Engineer: The target is pyridoxal kinase from Eubacteriales, possibly one domain of it: MLSKRILTIQDLSCVGRCSLTVALPVLSAYGMETCVLPTAVLSNHTAFDKWSCLDLTYEMKNILAAWQENGFLFDAFLTGYLGSAGVVDVVKTCFSDFSNESAEIIIDPAFGDNGRLYPAYDGEYVTAMADLIKSADIILPNLTEACFLAGIEYRSDTSPESAKEIVKRLAEYTPAAIVLTGMERAGEIGELIYSGGVFSEVWAEKLPRRFHGTGDLFAAAFAALYLQGSGLEKACASAGDFVAAGINETDSSCIYGVNFEYVLNSRVNGNRCFT

The starting minibinder is: DDDEDLEIYKKLFERSVRKIEEFIEEHEDKVSPTIKEKYAKLKKLLNSSNNPEEIKENIIEAHGVDFRAREQVDEAEDADEDDDDDDRRRRRRR

Here is the predicted structure of the unmutated complex.
Amino acid sequence: MLSKRILTIQDLSCVGRCSLTVALPVLSAYGMETCVLPTAVLSNHTAFDKWSCLDLTYEMKNILAAWQENGFLFDAFLTGYLGSAGVVDVVKTCFSDFSNESAEIIIDPAFGDNGRLYPAYDGEYVTAMADLIKSADIILPNLTEACFLAGIEYRSDTSPESAKEIVKRLAEYTPAAIVLTGMERAGEIGELIYSGGVFSEVWAEKLPRRFHGTGDLFAAAFAALYLQGSGLEKACASAGDFVAAGINETDSSCIYGVNFEYVLNSRVNGNRCFT
Amino acid sequence: DDDEDLEIYKKLFERSVRKIEEFIEEHEDKVSPTIKEKYAKLKKLLNSSNNPEEIKENIIEAHGVDFRAREQVDEAEDADEDDDDDDRRRRRRR
């Protein structure tokens, strides 16, 4: 049995358990042949006071040129934080030139939360992302990102009915299946799924702690489970369980992200197929 | 822009049909005849339209077929797992 070859396109944050530092080990542990296209090298996640950044937009083009010469193709793509509208254009080329005939494209828009764009982004990035998601099989926006992409005003207390309306509006701009992430209700966190014109929901207990990189963990686990053949509901539930397990193994004062490594180690030791 | 959307959607639709075909072939005994019939209808729609909105609706239908096929396989696999793993799944939902 051949592992699916997935290309994940995100920044490389050297410390802090986000982006490629999460996606690479998690996708690999879930059985993917993980390939990477780093968009930038950051010293650490930007929630720390000091950080450095080397933009890799031009080197990405050199990497793609080499891949073209070698004839590489991928079975799937997972994108996260891309950094700029210019990188989005490079990613479009990547989808166009390096997809095999049945490639699956999963996009985590990763540009905003709590009603606001991340500081590095503006309307130009939102416009570029709105164009990019037309190519996707699945998108993983949070409520903020869905509102921006759909051109709807964000409200922090959005009801399930209002969230469905936002998703239906977003679906006018992309044929992708939509997994709206980070939905909250009393004591729970979940996903609203819209695929094939039908809504479904997945809910789990919300843990009280917040950590950097939980969205990246969710996206990586979800993508691997989906690519292995799980349906959207099962992939969401299992990815959420993985994230929750990591949070439960992480000291509440930790600023280095979620201890997903312990969860991966526990699952390897619990695997009965090789004992 | 309509021309760019057309090409993106044609390619996406073709890949979506190919994905369903591969999934059905891999899981032939777990996927219902109804899903196989819907897949066959989608395959006949390849290259049948130059209207981006019509192709977009075909992609949405393809997603529905794909996800229901996956749901059927999940249900079959969950039935096989219930004998051994019910406690583990309950603990995960905490």
């Amino acid at each position: 049995m051949l592992s699916k070859r997935i290309l994940t396109i995100q920044d490389l944050s050297c410390v802090g358990r986000c982006s490629l530092t999460v996606a690479l080990p998690v996708l690999s542990a879930y059985g993917m042949e993980t390939c990477v296209l780093p968009t930038a090298v950051l010293s650490n996640h930007t929630a720390f006071d000091k950080w450095s950044c080397l933009d890799l937009t031009y080197e990405m083009k050199n990497i793609l040129a080499a891949w073209q010469e070698n004839g590489f193709l991928f079975d799937a793509f997972l994108t996260g934080y891309l950094g700029s509208a210019g990188v989005v254009d490079v990613v479009k080329t990547c989808f166009s030139d390096f997809s095999n005939e049945s490639a699956e494209i999963i996009i985590d828009p990763a540009f905003g939360d709590n009603g606001r764009l991340y500081p590095a982004y503006d309307g130009e990035y939102v416009t570029a992302m709105a164009d990019l998601i037309k190519s996707a099989d699945i998108i993983l926006p949070n409520l903020t990102e869905a509102c921006f992409l759909a051109g709807i005003e964000y409200r922090s207390d959005t009801s399930p009915e209002s969230a469905k309306e936002i998703v239906k509006r977003l679906a006018e701009y992309t044929p992708a299946a939509i997994v709206l992430t980070g939905m909250e209700r009393a004591g729970e966190i979940g996903e609203l799924i819209y695929s094939g014109g039908v809504f479904s929901e997945v809910w789990a207990e919300k843990l009280p702690r917040r950590f950097h990189g939980t969205g990246d963990l969710f996206a990586a686990a979800f993508a691997a489970l989906y690519l292995q053949g799980s349906g959207l509901e099962k992939a969401c539930a299992s990815a959420g369980d993985f994230v929750a397990a990591g949070i439960n193994e992480t000291d509440s004062s930790c600023i280095y992200g979620v201890n997903f490594e312990y969860v991966l180690n526990s699952r390897v030791n619990g695997n009965r197929c090789f004992t | 822009d309509d021309d760019e959307d057309l090409e993106i959607y044609k390619k996406l639709f073709e890949r979506s049909v190919r994905k369903i075909e591969e999934f059905i072939e891999e899981h032939e005994d777990k996927v219902s005849p109804t899903i196989k019939e819907k897949y066959a209808k989608l395959k006949k729609l390849l290259n049948s339209s130059n209207n981006p909105e019509e192709i977009k609706e075909n992609i949405i239908e393809a997603h529905g077929v794909d996800f229901r096929a996956r749901e059927q396989v999940d249900e079959a696999e969950d039935a096989d797992e219930d004998d051994d793993d019910d406690d583990r799944r309950r603990r995960r939902r905490r």

All structures and binding changes here are computed predictions, not observations.

The first step changes binder glutamate 22 to proline and lysine 56 to leucine. What happens?

Analyst: Glu22 hydrogen-bonds to target Ser102, while Lys56 bonds to the backbone of target Ala171 and Glu172 and rests against Glu172 and Pro175. The pair is predicted to be damaging, so the start remains our reference, the best design so far. Pro22 has no lasting contact, and Leu56 keeps only Pro175. Lost packing or proline's strain on the first helix could be responsible.

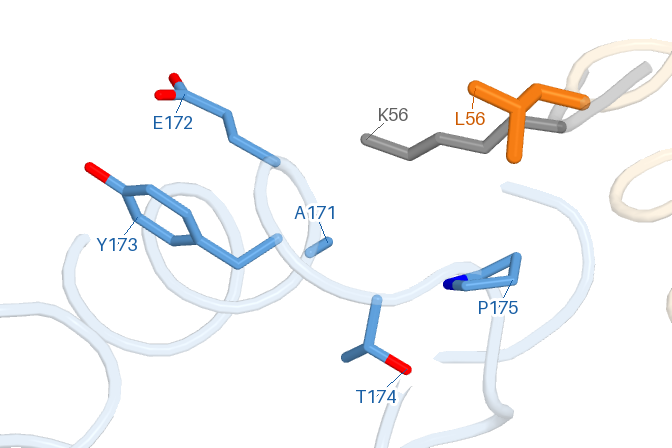
Binder lysine 56 to leucine, with the old side chain gray, the new one orange and target Ala171 through Pro175 blue. The close-ups each come from a single predicted structure, whose polar contacts are dashed; the description keeps to bonds found in a majority of the models.

Engineer: What about binder isoleucine 8 to glutamine with lysine 56 to asparagine?

Analyst: Ile8 lies against target Lys134 and Ser135, and Lys56 reaches target Ala171, Glu172 and Pro175. The modelled interaction gets weaker, and neither change stays. Gln8 hydrogen-bonds to Ser135, but Asn56 only grazes Pro175, and binder Asp5 loses its salt bridge to Lys134. These polar replacements probably sacrifice useful packing.

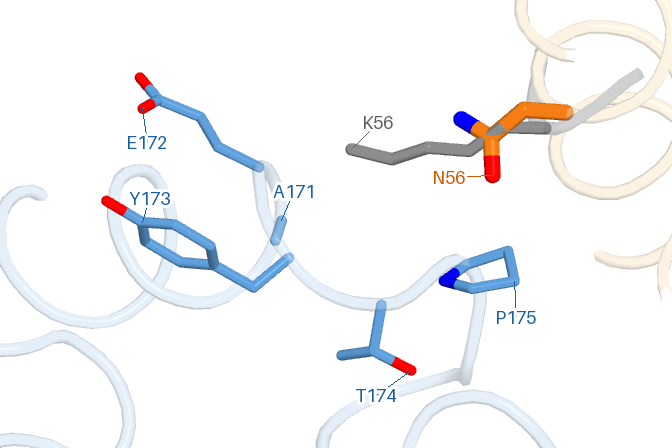
Binder lysine 56 to asparagine, beside target Ala171 through Pro175.

Engineer: And binder isoleucine 8 to valine with phenylalanine 23 to alanine?

Analyst: Ile8 touches target Lys134 and Ser135, and Phe23 covers target Gly229. This is predicted to be severely damaging, so the reference stands. Val8 retains only Ser135, and Ala23 makes no stable contact. Both smaller side chains may leave gaps, though their effects cannot be separated.

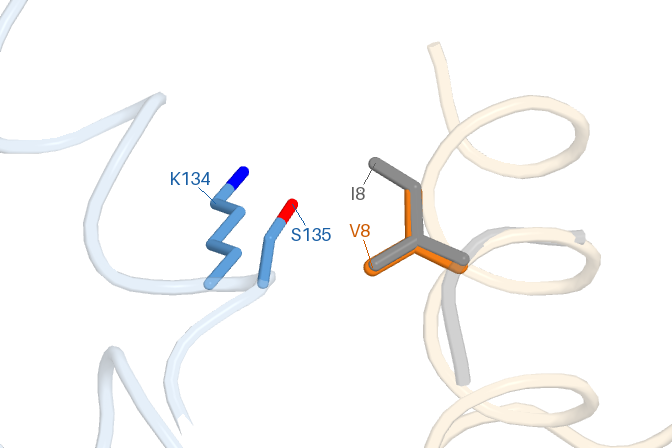
Binder isoleucine 8 to valine, with target Lys134 and Ser135.

Engineer: How about binder lysine 19 to arginine and arginine 93 to glutamate?

Analyst: Lys19 forms salt bridges with target Glu104 and Asp137, while Arg93 has no regular target partner. The step is predicted to be advantageous, and both changes enter the reference. Arg19 keeps both bridges, adds packing against target Ser102 and hydrogen-bonds to the backbone of target Ala103. Its broad guanidinium group plausibly serves more partners than lysine's amine. Glu93 stays off the interface, but a contribution cannot be excluded.

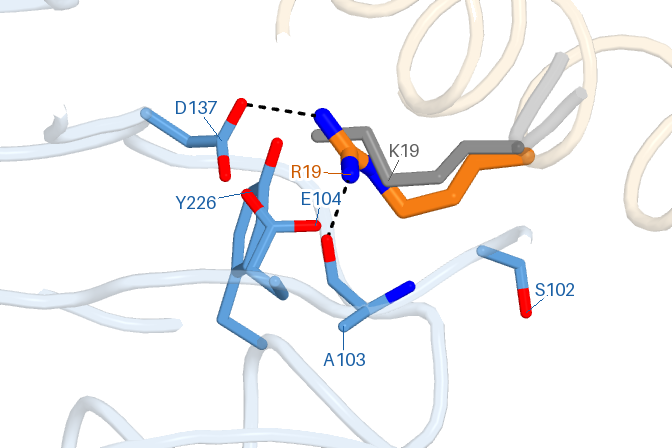
Binder lysine 19 to arginine, with target Ser102, Ala103, Glu104 and Asp137.

Engineer: What follows from binder phenylalanine 23 to tryptophan and arginine 70 to asparagine?

Analyst: Phe23 meets target Gly229. Arg70 lies along target Tyr226 and the Gly229 to Gly231 loop, bonding to the backbone of Tyr226 and Ser230. The modelled interaction gets much weaker, and the pair is dropped. The binder cannot be placed reliably, so its new contacts are unknown. Asparagine may be too short, or tryptophan too bulky.

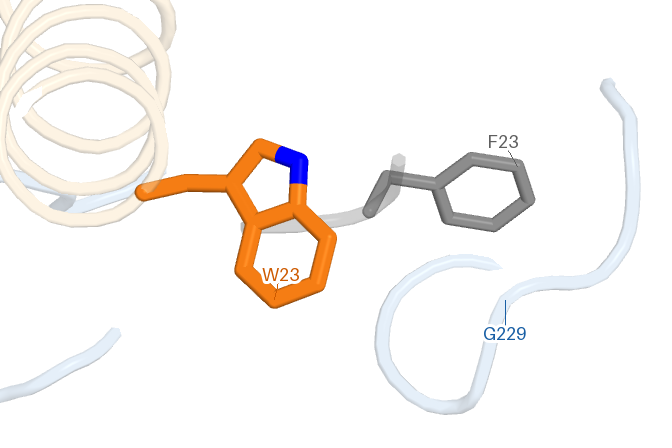
Binder phenylalanine 23 to tryptophan, overlaid on the reference pose near target Gly229.

Engineer: And binder arginine 15 to threonine with lysine 56 to methionine?

Analyst: Arg15 rests along target Glu101, Ser102 and Ala103, while Lys56 engages target Ala171, Glu172 and Pro175. These changes are predicted to be highly damaging and are discarded. The binder sits differently, with neither new residue holding a contact. Losing a hold on both interface helices together may explain the shift.

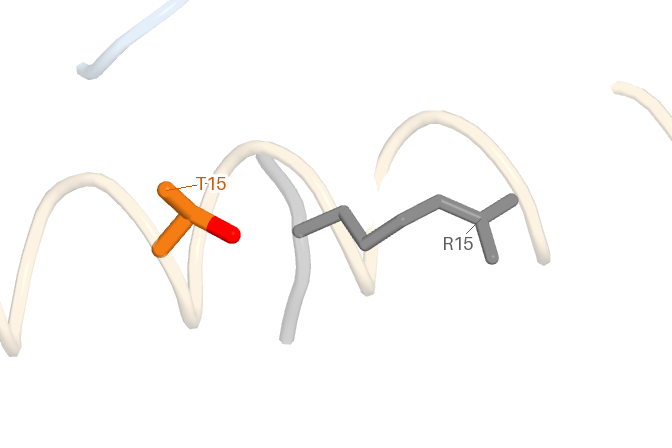
Binder arginine 15 to threonine, with the old binder overlaid on the new pose and no target residue near enough to draw.

Engineer: What about binder arginine 19 to valine and arginine 70 to methionine?

Analyst: Arg19 bridges target Glu104 and Asp137, and Arg70 bonds to the target backbone at Tyr226 and Ser230. A far weaker modelled interaction leaves the reference in place. No trustworthy arrangement emerges, but neither hydrophobic replacement offers arginine's charge or hydrogen-bond donors, a likely cause.

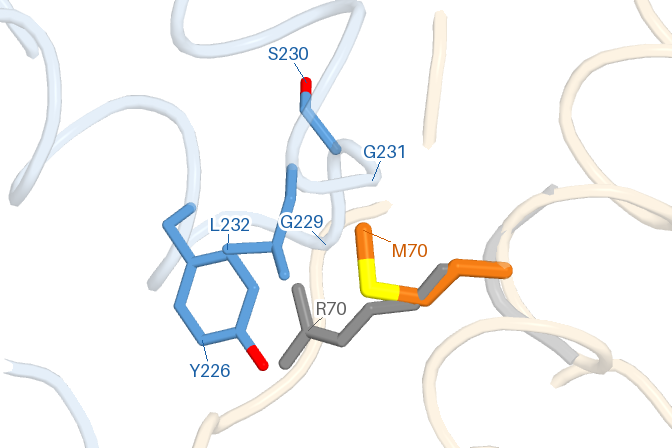
Binder arginine 70 to methionine, overlaid on the reference pose near target Tyr226 and Gly229 through Leu232.

Engineer: And binder phenylalanine 23 to leucine with arginine 70 to tyrosine?

Analyst: Both original residues touch target Gly229, and Arg70 also engages target Tyr226, Ser230 and Gly231. The step is predicted to be very damaging and is not kept. The binder's position is again uncertain. Perhaps a rigid tyrosine ring cannot reproduce arginine's backbone bonds, or leucine covers the glycine less well.

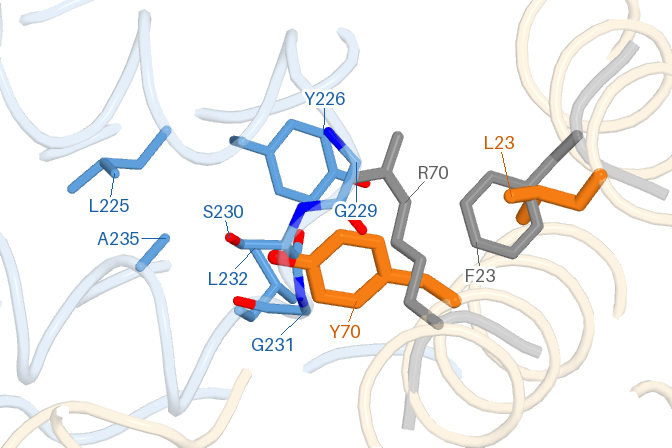
Binder arginine 70 to tyrosine and phenylalanine 23 to leucine, overlaid on the reference pose near target Tyr226 and Gly229 through Leu232.

Engineer: How do binder phenylalanine 67 to serine and arginine 90 to tyrosine fare?

Analyst: In the reference, Phe67 leans on target Leu232, and Arg90 has no lasting contact. The modelled interaction gets stronger, making this the new reference. Ser67 hydrogen-bonds to target Ser195, and binder Asp5 packs against target Lys134, while Tyr90 stays clear. A small polar residue may suit this spot better than a ring, although the two changes are not tested separately.

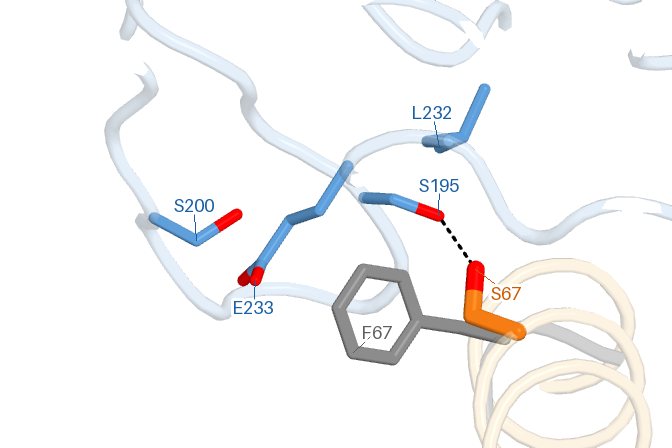
Binder phenylalanine 67 to serine, with target Ser195, Ser200, Leu232 and Glu233.

Engineer: What about binder arginine 18 to lysine and lysine 56 to phenylalanine?

Analyst: Arg18 touches target Ser102 and forms a salt bridge with target Glu101. Lys56 has its backbone bonds to target Ala171 and Glu172, beside Pro175. The pair is predicted to be tolerated, leaving the reference unchanged. Lys18 preserves the contacts, and Phe56 lies against target Thr174 and Pro175. The ring may offset the lost bonds with packing that leucine, asparagine and methionine do not supply.

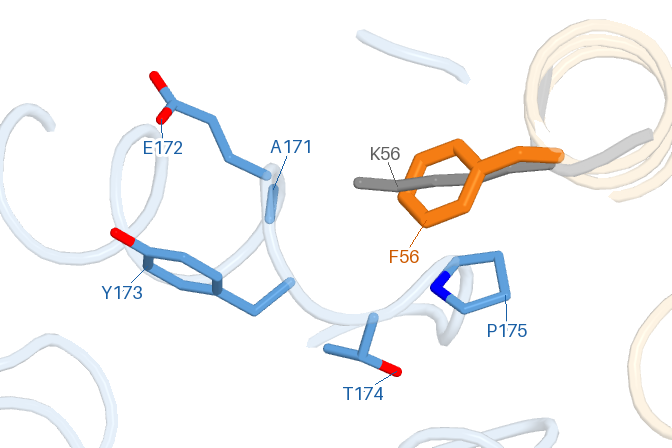
Binder lysine 56 to phenylalanine, beside target Ala171 through Pro175.

Engineer: And binder leucine 12 to serine with isoleucine 60 to alanine?

Analyst: Leu12 meets target Ser135, and Ile60 meets target Gly196. The modelled interaction stays about level, so the reference holds. Ser12 only brushes target Lys134, Ser135 and Asp137, and Ala60 scarcely reaches Gly196. Binder Arg15 gains a salt bridge to Asp137, which may compensate.

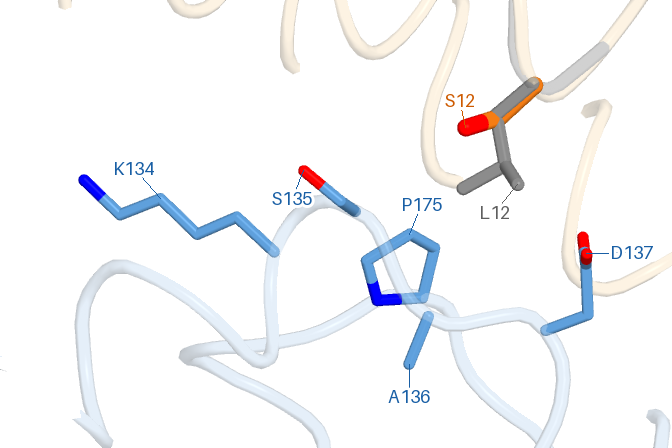
Binder leucine 12 to serine, with target Lys134 through Asp137 and Pro175.

Engineer: What of binder arginine 18 to lysine with arginine 91 to lysine?

Analyst: Arg18 engages target Glu101 and Ser102, while Arg91 has no steady partner. Predicted binding is essentially unchanged, and neither change is adopted. Lys18 keeps the packing and salt bridge, and Lys91 remains unengaged. Either positive side chain seems sufficient at 18.

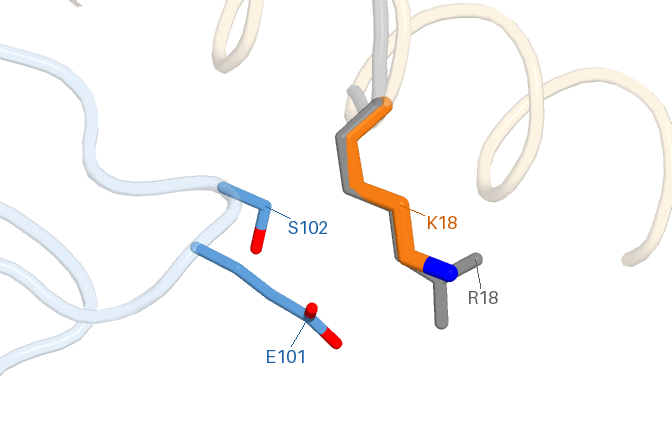
Binder arginine 18 to lysine, with target Glu101 and Ser102.

Engineer: And binder lysine 56 to phenylalanine with arginine 94 to asparagine?

Analyst: Lys56 contacts target Ala171, Glu172 and Pro175, whereas Arg94 is off the interface. This is predicted to be tolerated, without displacing the reference. Asn94 finds no partner, and Phe56 again covers target Thr174 and Pro175, supporting the idea that packing can replace those backbone bonds.

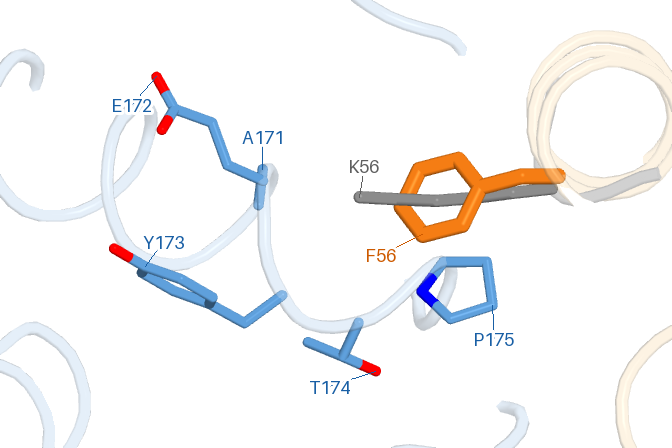
Binder lysine 56 to phenylalanine, near target Ala171 through Pro175.

Engineer: How about binder glutamate 22 to asparagine and aspartate 74 to tryptophan?

Analyst: Glu22 hydrogen-bonds to target Ser102. Asp74 bonds to the backbone of target Gly231 and forms a salt bridge with target Lys234. The modelled interaction hardly moves, and the reference stays. Asn22 just skims Ser102, suggesting that bond is dispensable. Trp74 rests against Lys234, perhaps making up for the lost polar contacts.

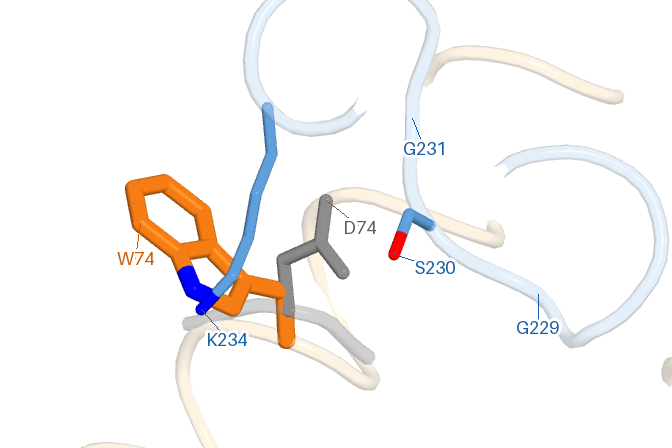
Binder aspartate 74 to tryptophan, with target Gly229 through Gly231 and Lys234.

Engineer: And binder isoleucine 60 to threonine with arginine 70 to threonine?

Analyst: Ile60 touches target Gly196, while Arg70 hydrogen-bonds to target Tyr226 and Ser230 and lines the adjoining loop. The pair is predicted to be damaging and is dropped. Thr60 still meets Gly196, but Thr70 hardly reaches target Gly229 through Gly231. Since alanine is tolerated at 60, losing Arg70 is the likelier cause.

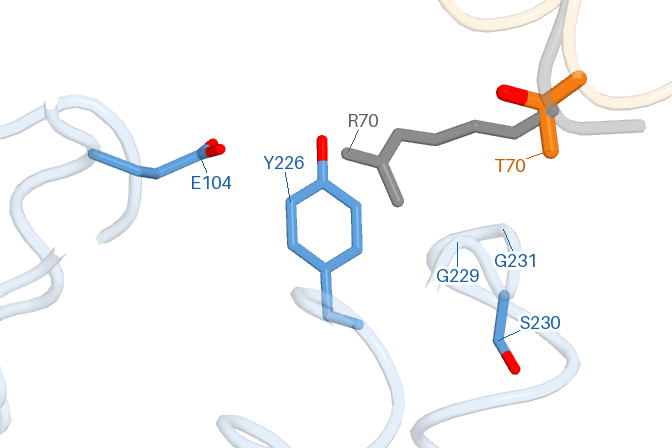
Binder arginine 70 to threonine, with target Glu104, Tyr226 and Gly229 through Gly231.

Engineer: Which design comes out best overall?

Analyst: The one carrying lysine 19 to arginine, phenylalanine 67 to serine, arginine 90 to tyrosine and arginine 93 to glutamate. Its modelled interaction is far stronger than the start's, and its interface is predicted with confidence. Its sequence is: DDDEDLEIYKKLFERSVRRIEEFIEEHEDKVSPTIKEKYAKLKKLLNSSNNPEEIKENIIEAHGVDSRAREQVDEAEDADEDDDDDDRRYRRER

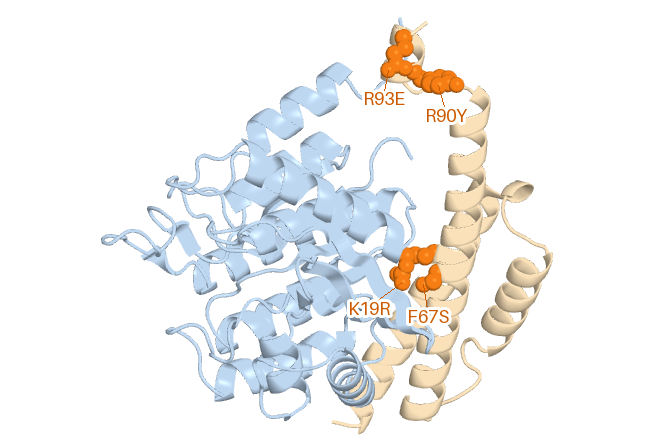
The final complex, with the target pale blue, the binder pale orange and side chains that differ from the start as orange spheres.

Engineer: So what does this target want from a binder?

Analyst: The predictions favor long hydrogen-bond donors on both interface helices: Arg19 facing target Glu104 and Asp137, and Arg70 reaching target Tyr226 and Ser230. They also favor a small polar residue at binder position 67, near target Ser195, and keeping binder Ile8, Arg15 and Phe23 for packing. Binder position 18 accepts arginine or lysine, and 56 accepts lysine or phenylalanine, while 12, 22, 60 and 74 show some latitude.

Because every change comes paired, these preferences are inferences. The predictions argue against proline within the first helix, trimming binder positions 8 and 23 together, losing packing at 56 and, most consistently, replacing Arg70.